Engineer: What surface of the target does the binder cover?

Analyst: A helical stretch of Coat protein F, from Bacilli. It is mostly polar, rich in glutamine, with a few charged and hydrophobic side chains.

Engineer: The target sequence is: MQQQQQPNAPYGAHEIIGMHEALSTKSANVEMFSFLSQQAQDMQLRNLLQQQAHMIEQHYVQGVQIMQGSANANNQLAYQPTMHVQPKLGLRNPSHPAPNMNAQSLSDRTICTVALNLHKFGATAWTSFALECVNPQFRAYLMAGANMCDRMAYDIFSFMNQKGDYQVPTLQQNTTQTMIQSYQLPQQPTMQQPHIQ

The starting binder is a nanobody: QVQLQESGGGLVQAGDSLRLSCTTSGSLTNFYNVGWFRQAPGEEREFGASITWRGSTKYADSVKGRFTISRDNAKNTVYLQMNSLKAEDTAVYYCAALYGVNPDNVGDVAYWGQGTQVTVSS

Co-folded model of the target and the binder:
């Protein structure tokens, strides 16, 4: 029976594959967000998508540098939200247009939906990949990316909400209060009373 | 909110040099492009020069070879060195920050400075 010794790799398989998938996806997302920004009609949306494309590109460059050993992960690169208006709760005469197989261009609504979904994917996927990392630099990098995606998604959602394209349904107020009040704090230990009543 | 603050404008003679500075309130690398536009009296703002976050530069044909843009990320400052100034360089110079890749598109400018006057007397 022949026993083979494998050389120790400097990295685990899951973390290398995870970094590869994240960087490959970020590369595509830079191009997609830049392209979507050029199709956006609303100038605030155009500016937002350009900002997000640039953020993704900067983070992509950091990821390449970390993998190639020319930099360590750092948390100074962070997405700064640009939507400062509080999103509204409730429905305001919602409308969901039917899809158009003959579309010659993307509407701002469709652009936002695609951008939002890409960020939702990144927020969950980068977290999942980070949880497989042994290397603390890869782990920190992927978690920072997930946090950036979360913040970028919230800006897209906030823009959509302002335009009425993403409206947040609510439960009736009494149902919500019943659900909130159904939780109890843990019971604190009872002090022995000084006298029996 | 990002703020851009220009300095270094003034009155000079034709043939002189002048250096403009623009300091950002946040990290300069938050923008894909930072640069300079200018507006002569009665004219629209026109592109002058830009520099990307990785250092690539672009110049309007009217200033190539005379103007040099540079950046200092540690100071969050972009510089415009203007040599061999001409009377037609007289304008208000605006610092501009863009997230997008097209530095000469006025519509893509995310933030403008207040402007600094450059006057070149003959």
């Amino acid at each position: 029976m022949q026993q083979q010794q494998q050389p120790n790799a400097p990295y685990g398989a899951h973390e290398i594959i995870g970094m590869h998938e994240a960087l490959s996806t970020k590369s595509a997302n830079v191009e997609m967000f830049s392209f979507l920004s050029q199709q956006a009609q609303d100038m605030q949306l155009r500016n937002l998508l350009q900002q997000q494309a640039h953020m993704i590109e900067q983070h992509y460059v950091q990821g390449v540098q970390i993998m190639q050993g020319s930099a360590n992960a750092n948390n100074q690169l962070a997405y700064q939200p640009t939507m400062h208006v509080q999103p509204k709760l409730g429905l305001r005469n919602p409308s969901h247009p039917a899809p158009n197989m003959n579309a010659q261009s993307l509407s701002d609504r469709t652009i936002c939906t695609v951008a939002l979904n890409l960020h939702k994917f990144g927020a969950t996927a980068w977290t999942s990949f980070a949880l497989e990392c042994v290397n603390p630099q890869f782990r920190a990098y992927l978690m920072a990316g997930a946090n950036m995606c979360d913040r970028m998604a919230y800006d897209i959602f906030s823009f959509m909400n302002q335009k009425g394209d993403y409206q947040v349904p609510t439960l009736q107020q009494n149902t919500t209060q019943t659900m909130i009040q159904s939780y109890q704090l843990p019971q604190q230990p009872t002090m022995q009373q000084p006298h029996i009543q | 909110q990002v703020q851009l603050q220009e300095s270094g404008g003034g009155l000079v003679q034709a043939g002189d040099s002048l250096r403009l500075s623009c300091t950002t309130s946040g990290s300069l690398t938050n923008f894909y492009n930072v640069g300079w536009f200018r507006q002569a009296p009665g004219e629209e703002r026109e592109f002058g020069a830009s520099i990307t976050w990785r250092g690539s530069t672009k110049y309007a044909d009217s200033v190539k070879g005379r103007f040099t843009i540079s950046r200092d990320n540690a100071k969050n400052t972009v510089y415009l060195q203007m040599n061999s100034l001409k009377a037609e360089d007289t304008a208000v110079y605006y610092c501009a920050a863009l997230y997008g890749v097209n530095p000469d598109n006025v519509g893509d400018v995310a933030y403008w400075g207040q402007g600094t006057q450059v006057t070149v007397s003959s």

Numbering runs sequentially along each chain, with no antibody scheme. How do the two meet?

Analyst: Every structure and outcome here comes from a structure prediction model, and none from a binding measurement. In the binder's CDR1, the backbones of T29, F31 and Y32 hydrogen-bond to target H54, and T29 also bonds to Q58. W53 in CDR2 lies against target H54, E57, Q58 and V61, with a hydrogen bond to E57. In CDR3, Y99 rests on target N47, Q50 and Q51, and D108 forms a salt bridge with R46.

Engineer: Each design is compared with the working design, the best so far. What does the binder replacement N30D do?

Analyst: It makes the nanobody more likely to bind, by the model, and gives us a new working design. N30 in CDR1 grazes target H54 and Q58, while D30 grazes only H54. A negative charge near histidine may help, but the contacts do not explain the gain.

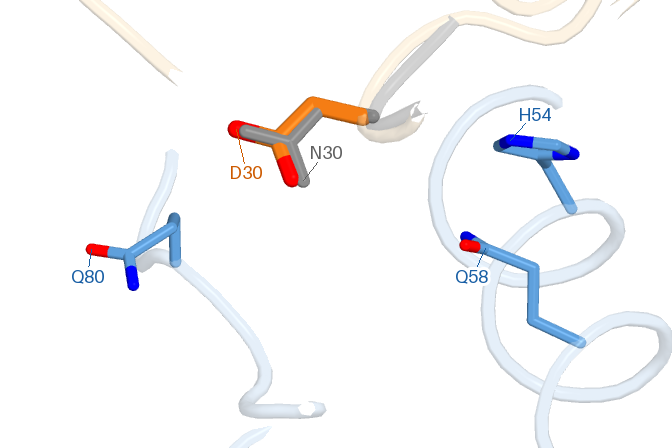
N30D near target H54, Q58 and Q80, with the old side chain gray, the new one orange and target residues blue. Dashes in these pictures mark polar contacts in a single prediction; the description keeps to bonds found in a majority of the models.

Engineer: What about Y99A+N105Y?

Analyst: Binding becomes far less likely, and the model finds no reliable pose. Alanine removes the ring that lies on target Q50 and Q51, while tyrosine adds bulk where CDR3's N105 brushes R46. Either replacement could be responsible.

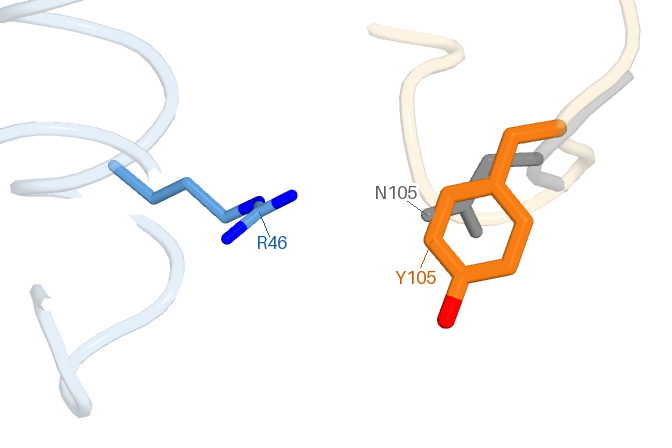
N105Y beside target R46, laid onto the earlier design's pose.

Engineer: And Y99S alone?

Analyst: By the model, it is far less likely to bind, with no dependable placement. Serine keeps a hydroxyl but is probably too short to cover target Q50 and Q51. Losing this tyrosine is enough to unsettle the predicted complex.

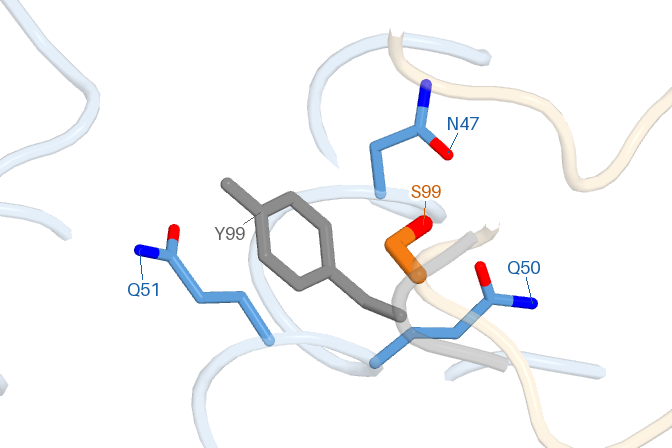
Y99S with target N47, Q50 and Q51, laid onto the earlier pose.

Engineer: How does Y99K fare?

Analyst: The predicted chance of binding falls sharply, and the pose is uncertain. Lysine has length, but its flexible, charged chain offers no flat face to the amides of target Q50 and Q51. Reach alone seems insufficient.

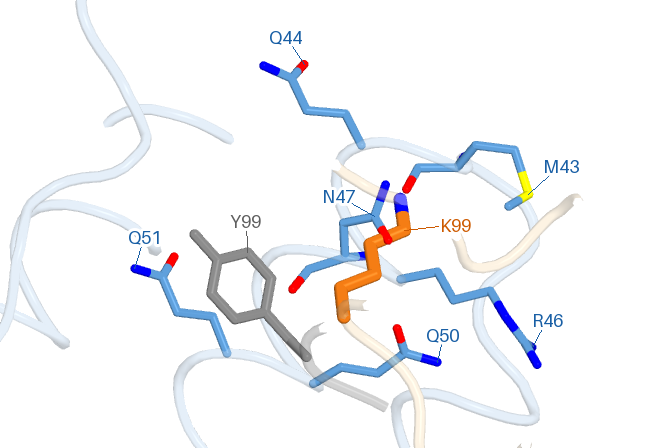
Y99K on the earlier pose, with target R46, N47, Q50 and Q51.

Engineer: What happens with D30S+W53Y?

Analyst: That design is less likely to bind, by the model. S30 skims target H54 as D30 does. Y53 keeps the contacts with H54, E57 and Q58, including the E57 hydrogen bond, but misses V61. The backbone bonds from binder T29 to Q58 and F31 to H54 also go. The smaller ring is a plausible cause, though the replacements are not separated.

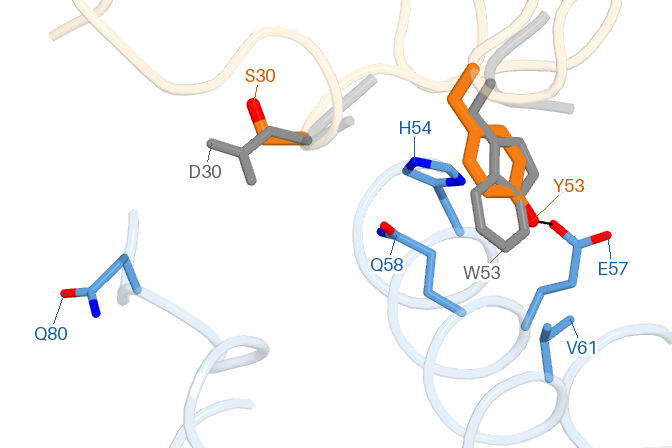
D30S+W53Y with target H54, E57, Q58, V61 and Q80.

Engineer: What does Y99R give?

Analyst: A design the model finds much less likely to bind and cannot place with confidence. Arginine has a flat end group, but it is charged and sits on a flexible chain. It apparently cannot replace the aromatic ring against target Q50 and Q51.

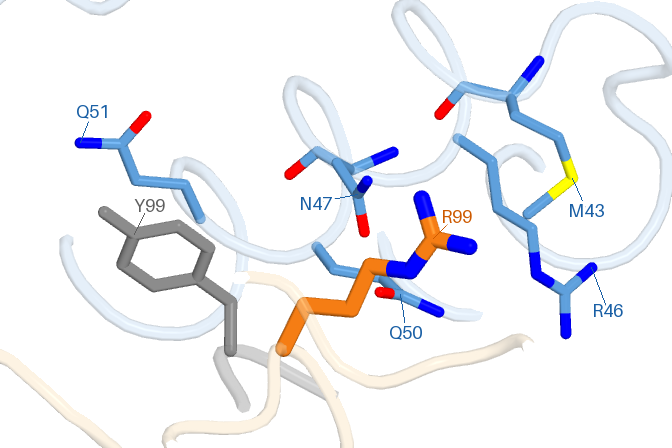
Y99R overlaid on the earlier pose, near target R46, N47, Q50 and Q51.

Engineer: And D30F+W53Y?

Analyst: Binding is far less likely in the prediction, and no trustworthy pose emerges. D30S+W53Y carries the same tyrosine yet keeps a pose, so the extra loss points to F30. In that pairing, a bulky hydrophobic ring may fit poorly at the polar edge beside target H54.

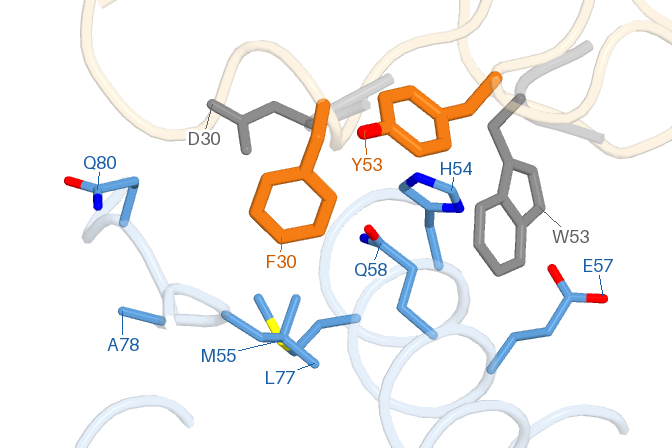
D30F+W53Y on the earlier pose, with target H54, M55, E57 and Q58.

Engineer: How about T29I+G100F?

Analyst: The model rates it far less likely to bind and leaves its placement unresolved. T29 bonds to target H54 and Q58 through its backbone, which isoleucine could do if the loop held its shape. Phenylalanine may crowd the spot where CDR3's G100 just meets Q50. Neither can be blamed alone.

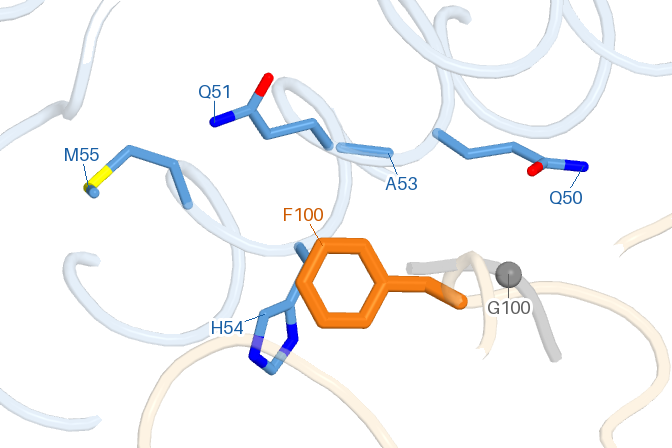
G100F laid onto the earlier pose, near target Q50, Q51 and H54.

Engineer: What comes of G107K?

Analyst: This one is more likely to bind, by the model, and becomes the working design, keeping D30. G107 in CDR3 hardly reaches target M43, whereas lysine packs against it, and binder Y99 regains contact with N47. Lysine's hydrocarbon stem suits methionine, and the added packing seems to outweigh placing a positive charge near target R46.

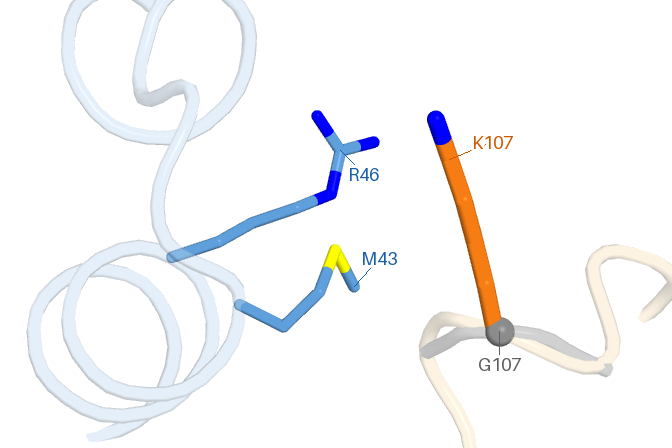
G107K with target M43 and R46.

Engineer: And G100N?

Analyst: The likelihood of binding drops steeply in the model. Asparagine packs against target Q50, which glycine only brushes, but binder Y99 loses N47 and D108 loses its salt bridge to R46. A side chain here probably shifts CDR3, gaining a local contact at its neighbours' expense.

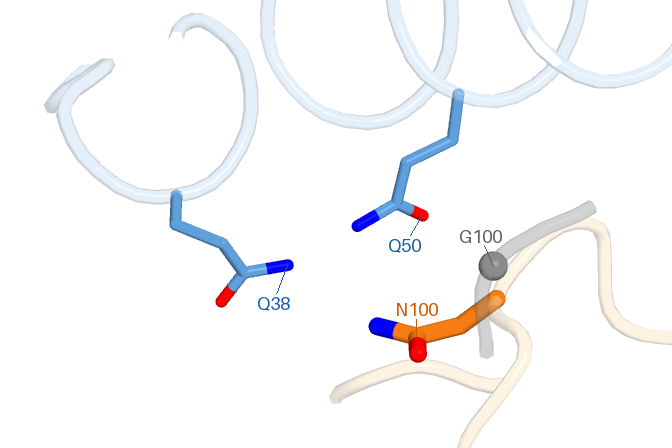
G100N with target Q38 and Q50.

Engineer: What about T29E+D30E?

Analyst: It is about as likely to bind, by the model, so the working design stands. E29 keeps the backbone bond to target H54 but loses the one to Q58. E30 lightly touches Q51 as well as H54, and binder Y32 gains packing on E57. These changes may offset one another, and this edge appears to accept longer polar side chains.

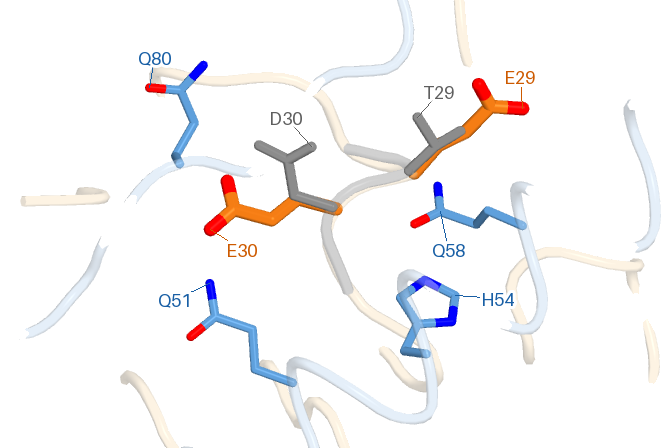
T29E+D30E with target Q51, H54, Q58 and Q80.

Engineer: How does D30S+V101A do?

Analyst: The model makes it more likely to bind, and it becomes the working design, keeping K107. S30 grazes target Q58 as well as H54. Binder Y32 gains packing on E57, while T29 loses its bond to Q58. Position 101 in CDR3 has no steady target contact as valine or alanine, so any effect there is presumably indirect. Neither replacement can take the credit alone, but aspartate is evidently not required at 30.

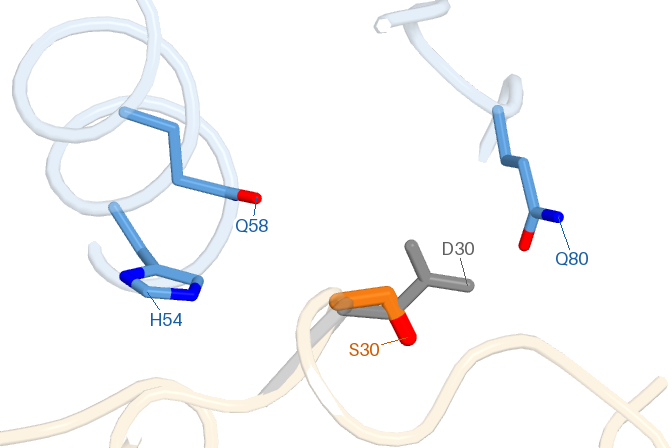
D30S with target H54, Q58 and Q80.

Engineer: What is the effect of F31I+W53K?

Analyst: It leaves the nanobody far less likely to bind, by the model, and without a settled pose. F31 only skims target H54 in the working design, though it may support CDR1. Lysine could pair with E57 but lacks tryptophan's broad face for the stretch from H54 to V61. Both rings go together, so their shares are unknown.

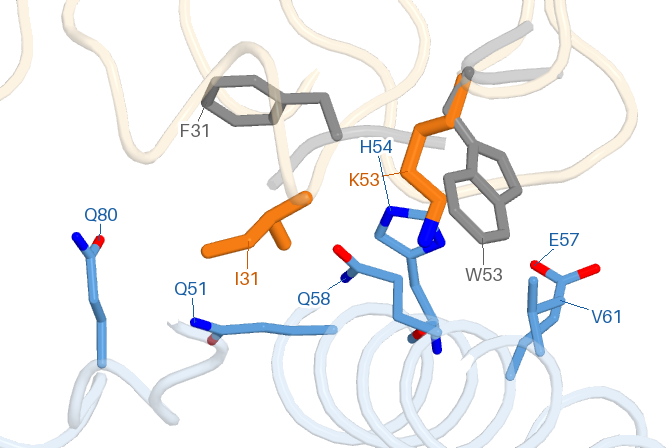
F31I+W53K on the earlier pose, with target H54, E57, Q58 and V61.

Engineer: And T29V+Y32R?

Analyst: Predicted binding is much less likely, with no convincing pose. Valine removes the hydroxyl of T29, whose backbone bonds to target H54. Arginine replaces the ring lying on H54 and E57. Any attraction to E57 appears not to compensate, though either replacement could cause the loss.

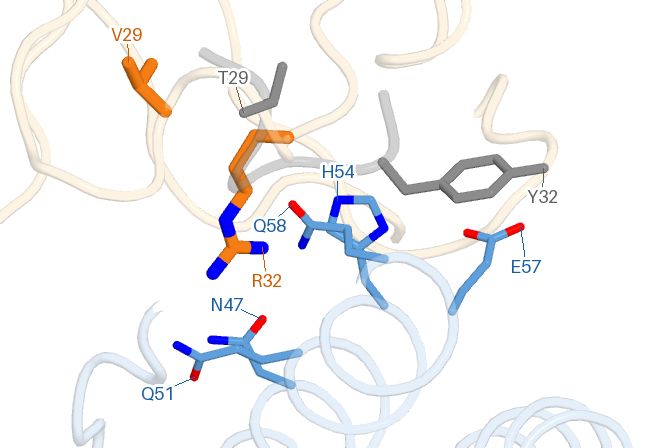
T29V+Y32R on the earlier pose, with target Q51, H54, E57 and Q58.

Engineer: What does W53H do?

Analyst: By the model, the design is far less likely to bind. Histidine keeps the packing on target H54 and the hydrogen bond to E57, but no longer packs on E57, Q58 or V61. Binder Y32 also loses E57. A new salt bridge from binder R54 to target E57, and packing of D108 on Q50, do not make up for this. Tryptophan's breadth seems to matter beyond its hydrogen bond.

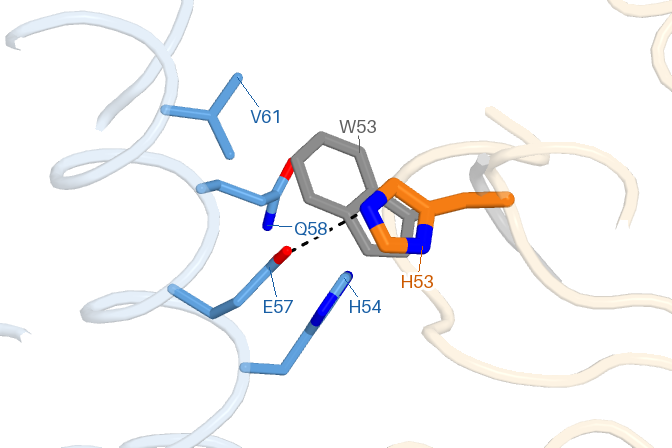
W53H with target H54, E57, Q58 and V61.

Engineer: How does Y99D turn out?

Analyst: Far less likely to bind, and the model cannot settle on a pose. Short, charged aspartate probably cannot cover target N47, Q50 and Q51 as tyrosine does. Negative charge serves no better here than positive.

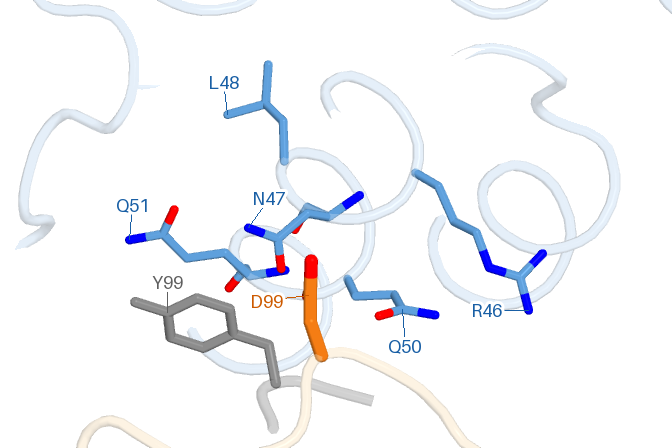
Y99D on the earlier pose, with target R46, N47, Q50 and Q51.

Engineer: And F31M+Y99D?

Analyst: The model again finds binding far less likely and the pose unreliable. Methionine replaces a ring that brushes target H54, but Y99D already causes such a loss alone, so we learn little about position 31.

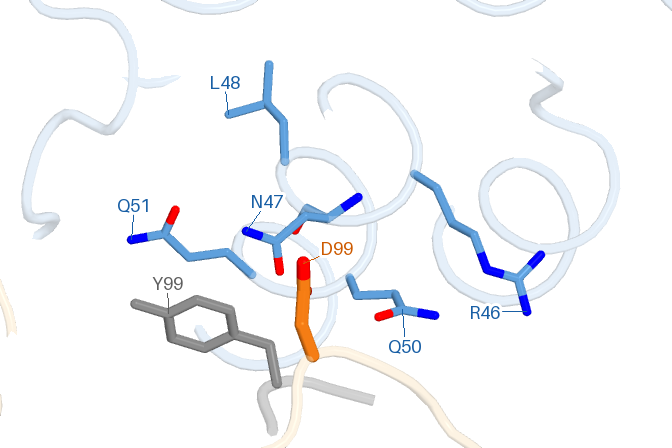
Y99D from this pair, laid onto the earlier pose with target R46, N47, Q50 and Q51.

Engineer: Which design is best overall?

Analyst: The one carrying N30S+V101A+G107K relative to the start. By the model, it is far more likely to bind than the starting nanobody, and its interface is confidently predicted.

Its sequence is: QVQLQESGGGLVQAGDSLRLSCTTSGSLTSFYNVGWFRQAPGEEREFGASITWRGSTKYADSVKGRFTISRDNAKNTVYLQMNSLKAEDTAVYYCAALYGANPDNVKDVAYWGQGTQVTVSS

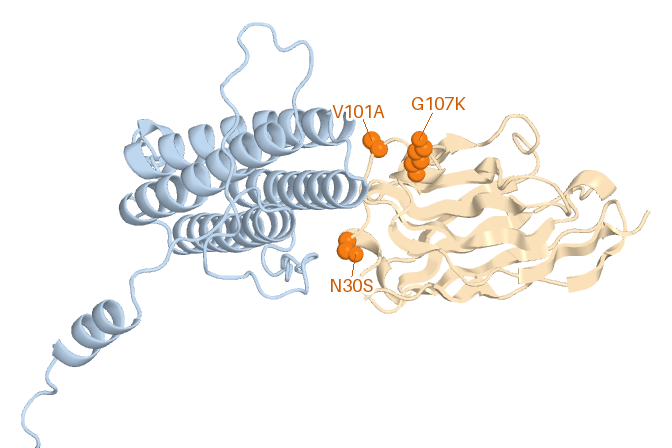
The final complex, with the target pale blue, the binder pale orange and side chains that differ from the start as orange spheres.

Engineer: What does this target want from a binder?

Analyst: The predictions favor broad aromatic faces against its polar helix. Binder W53 spans target H54, E57, Q58 and V61 and hydrogen-bonds to E57, while Y99 covers N47, Q50 and Q51. These have the clearest support from single replacements. Y32 adds a ring against H54 and E57, though it is never replaced alone. The backbone at 29 bonds to H54, and acidic D108 pairs with R46 and hydrogen-bonds to Q50.

Around that core, the predictions favor a small polar residue at 30, glycine at 100, and lysine at 107, where it can reach toward target M43. Alanine at 101 is supported only together with S30. They disfavor small or charged side chains at 99, smaller rings at 53, and added bulk at 100 or, less certainly, a large hydrophobic ring at 30.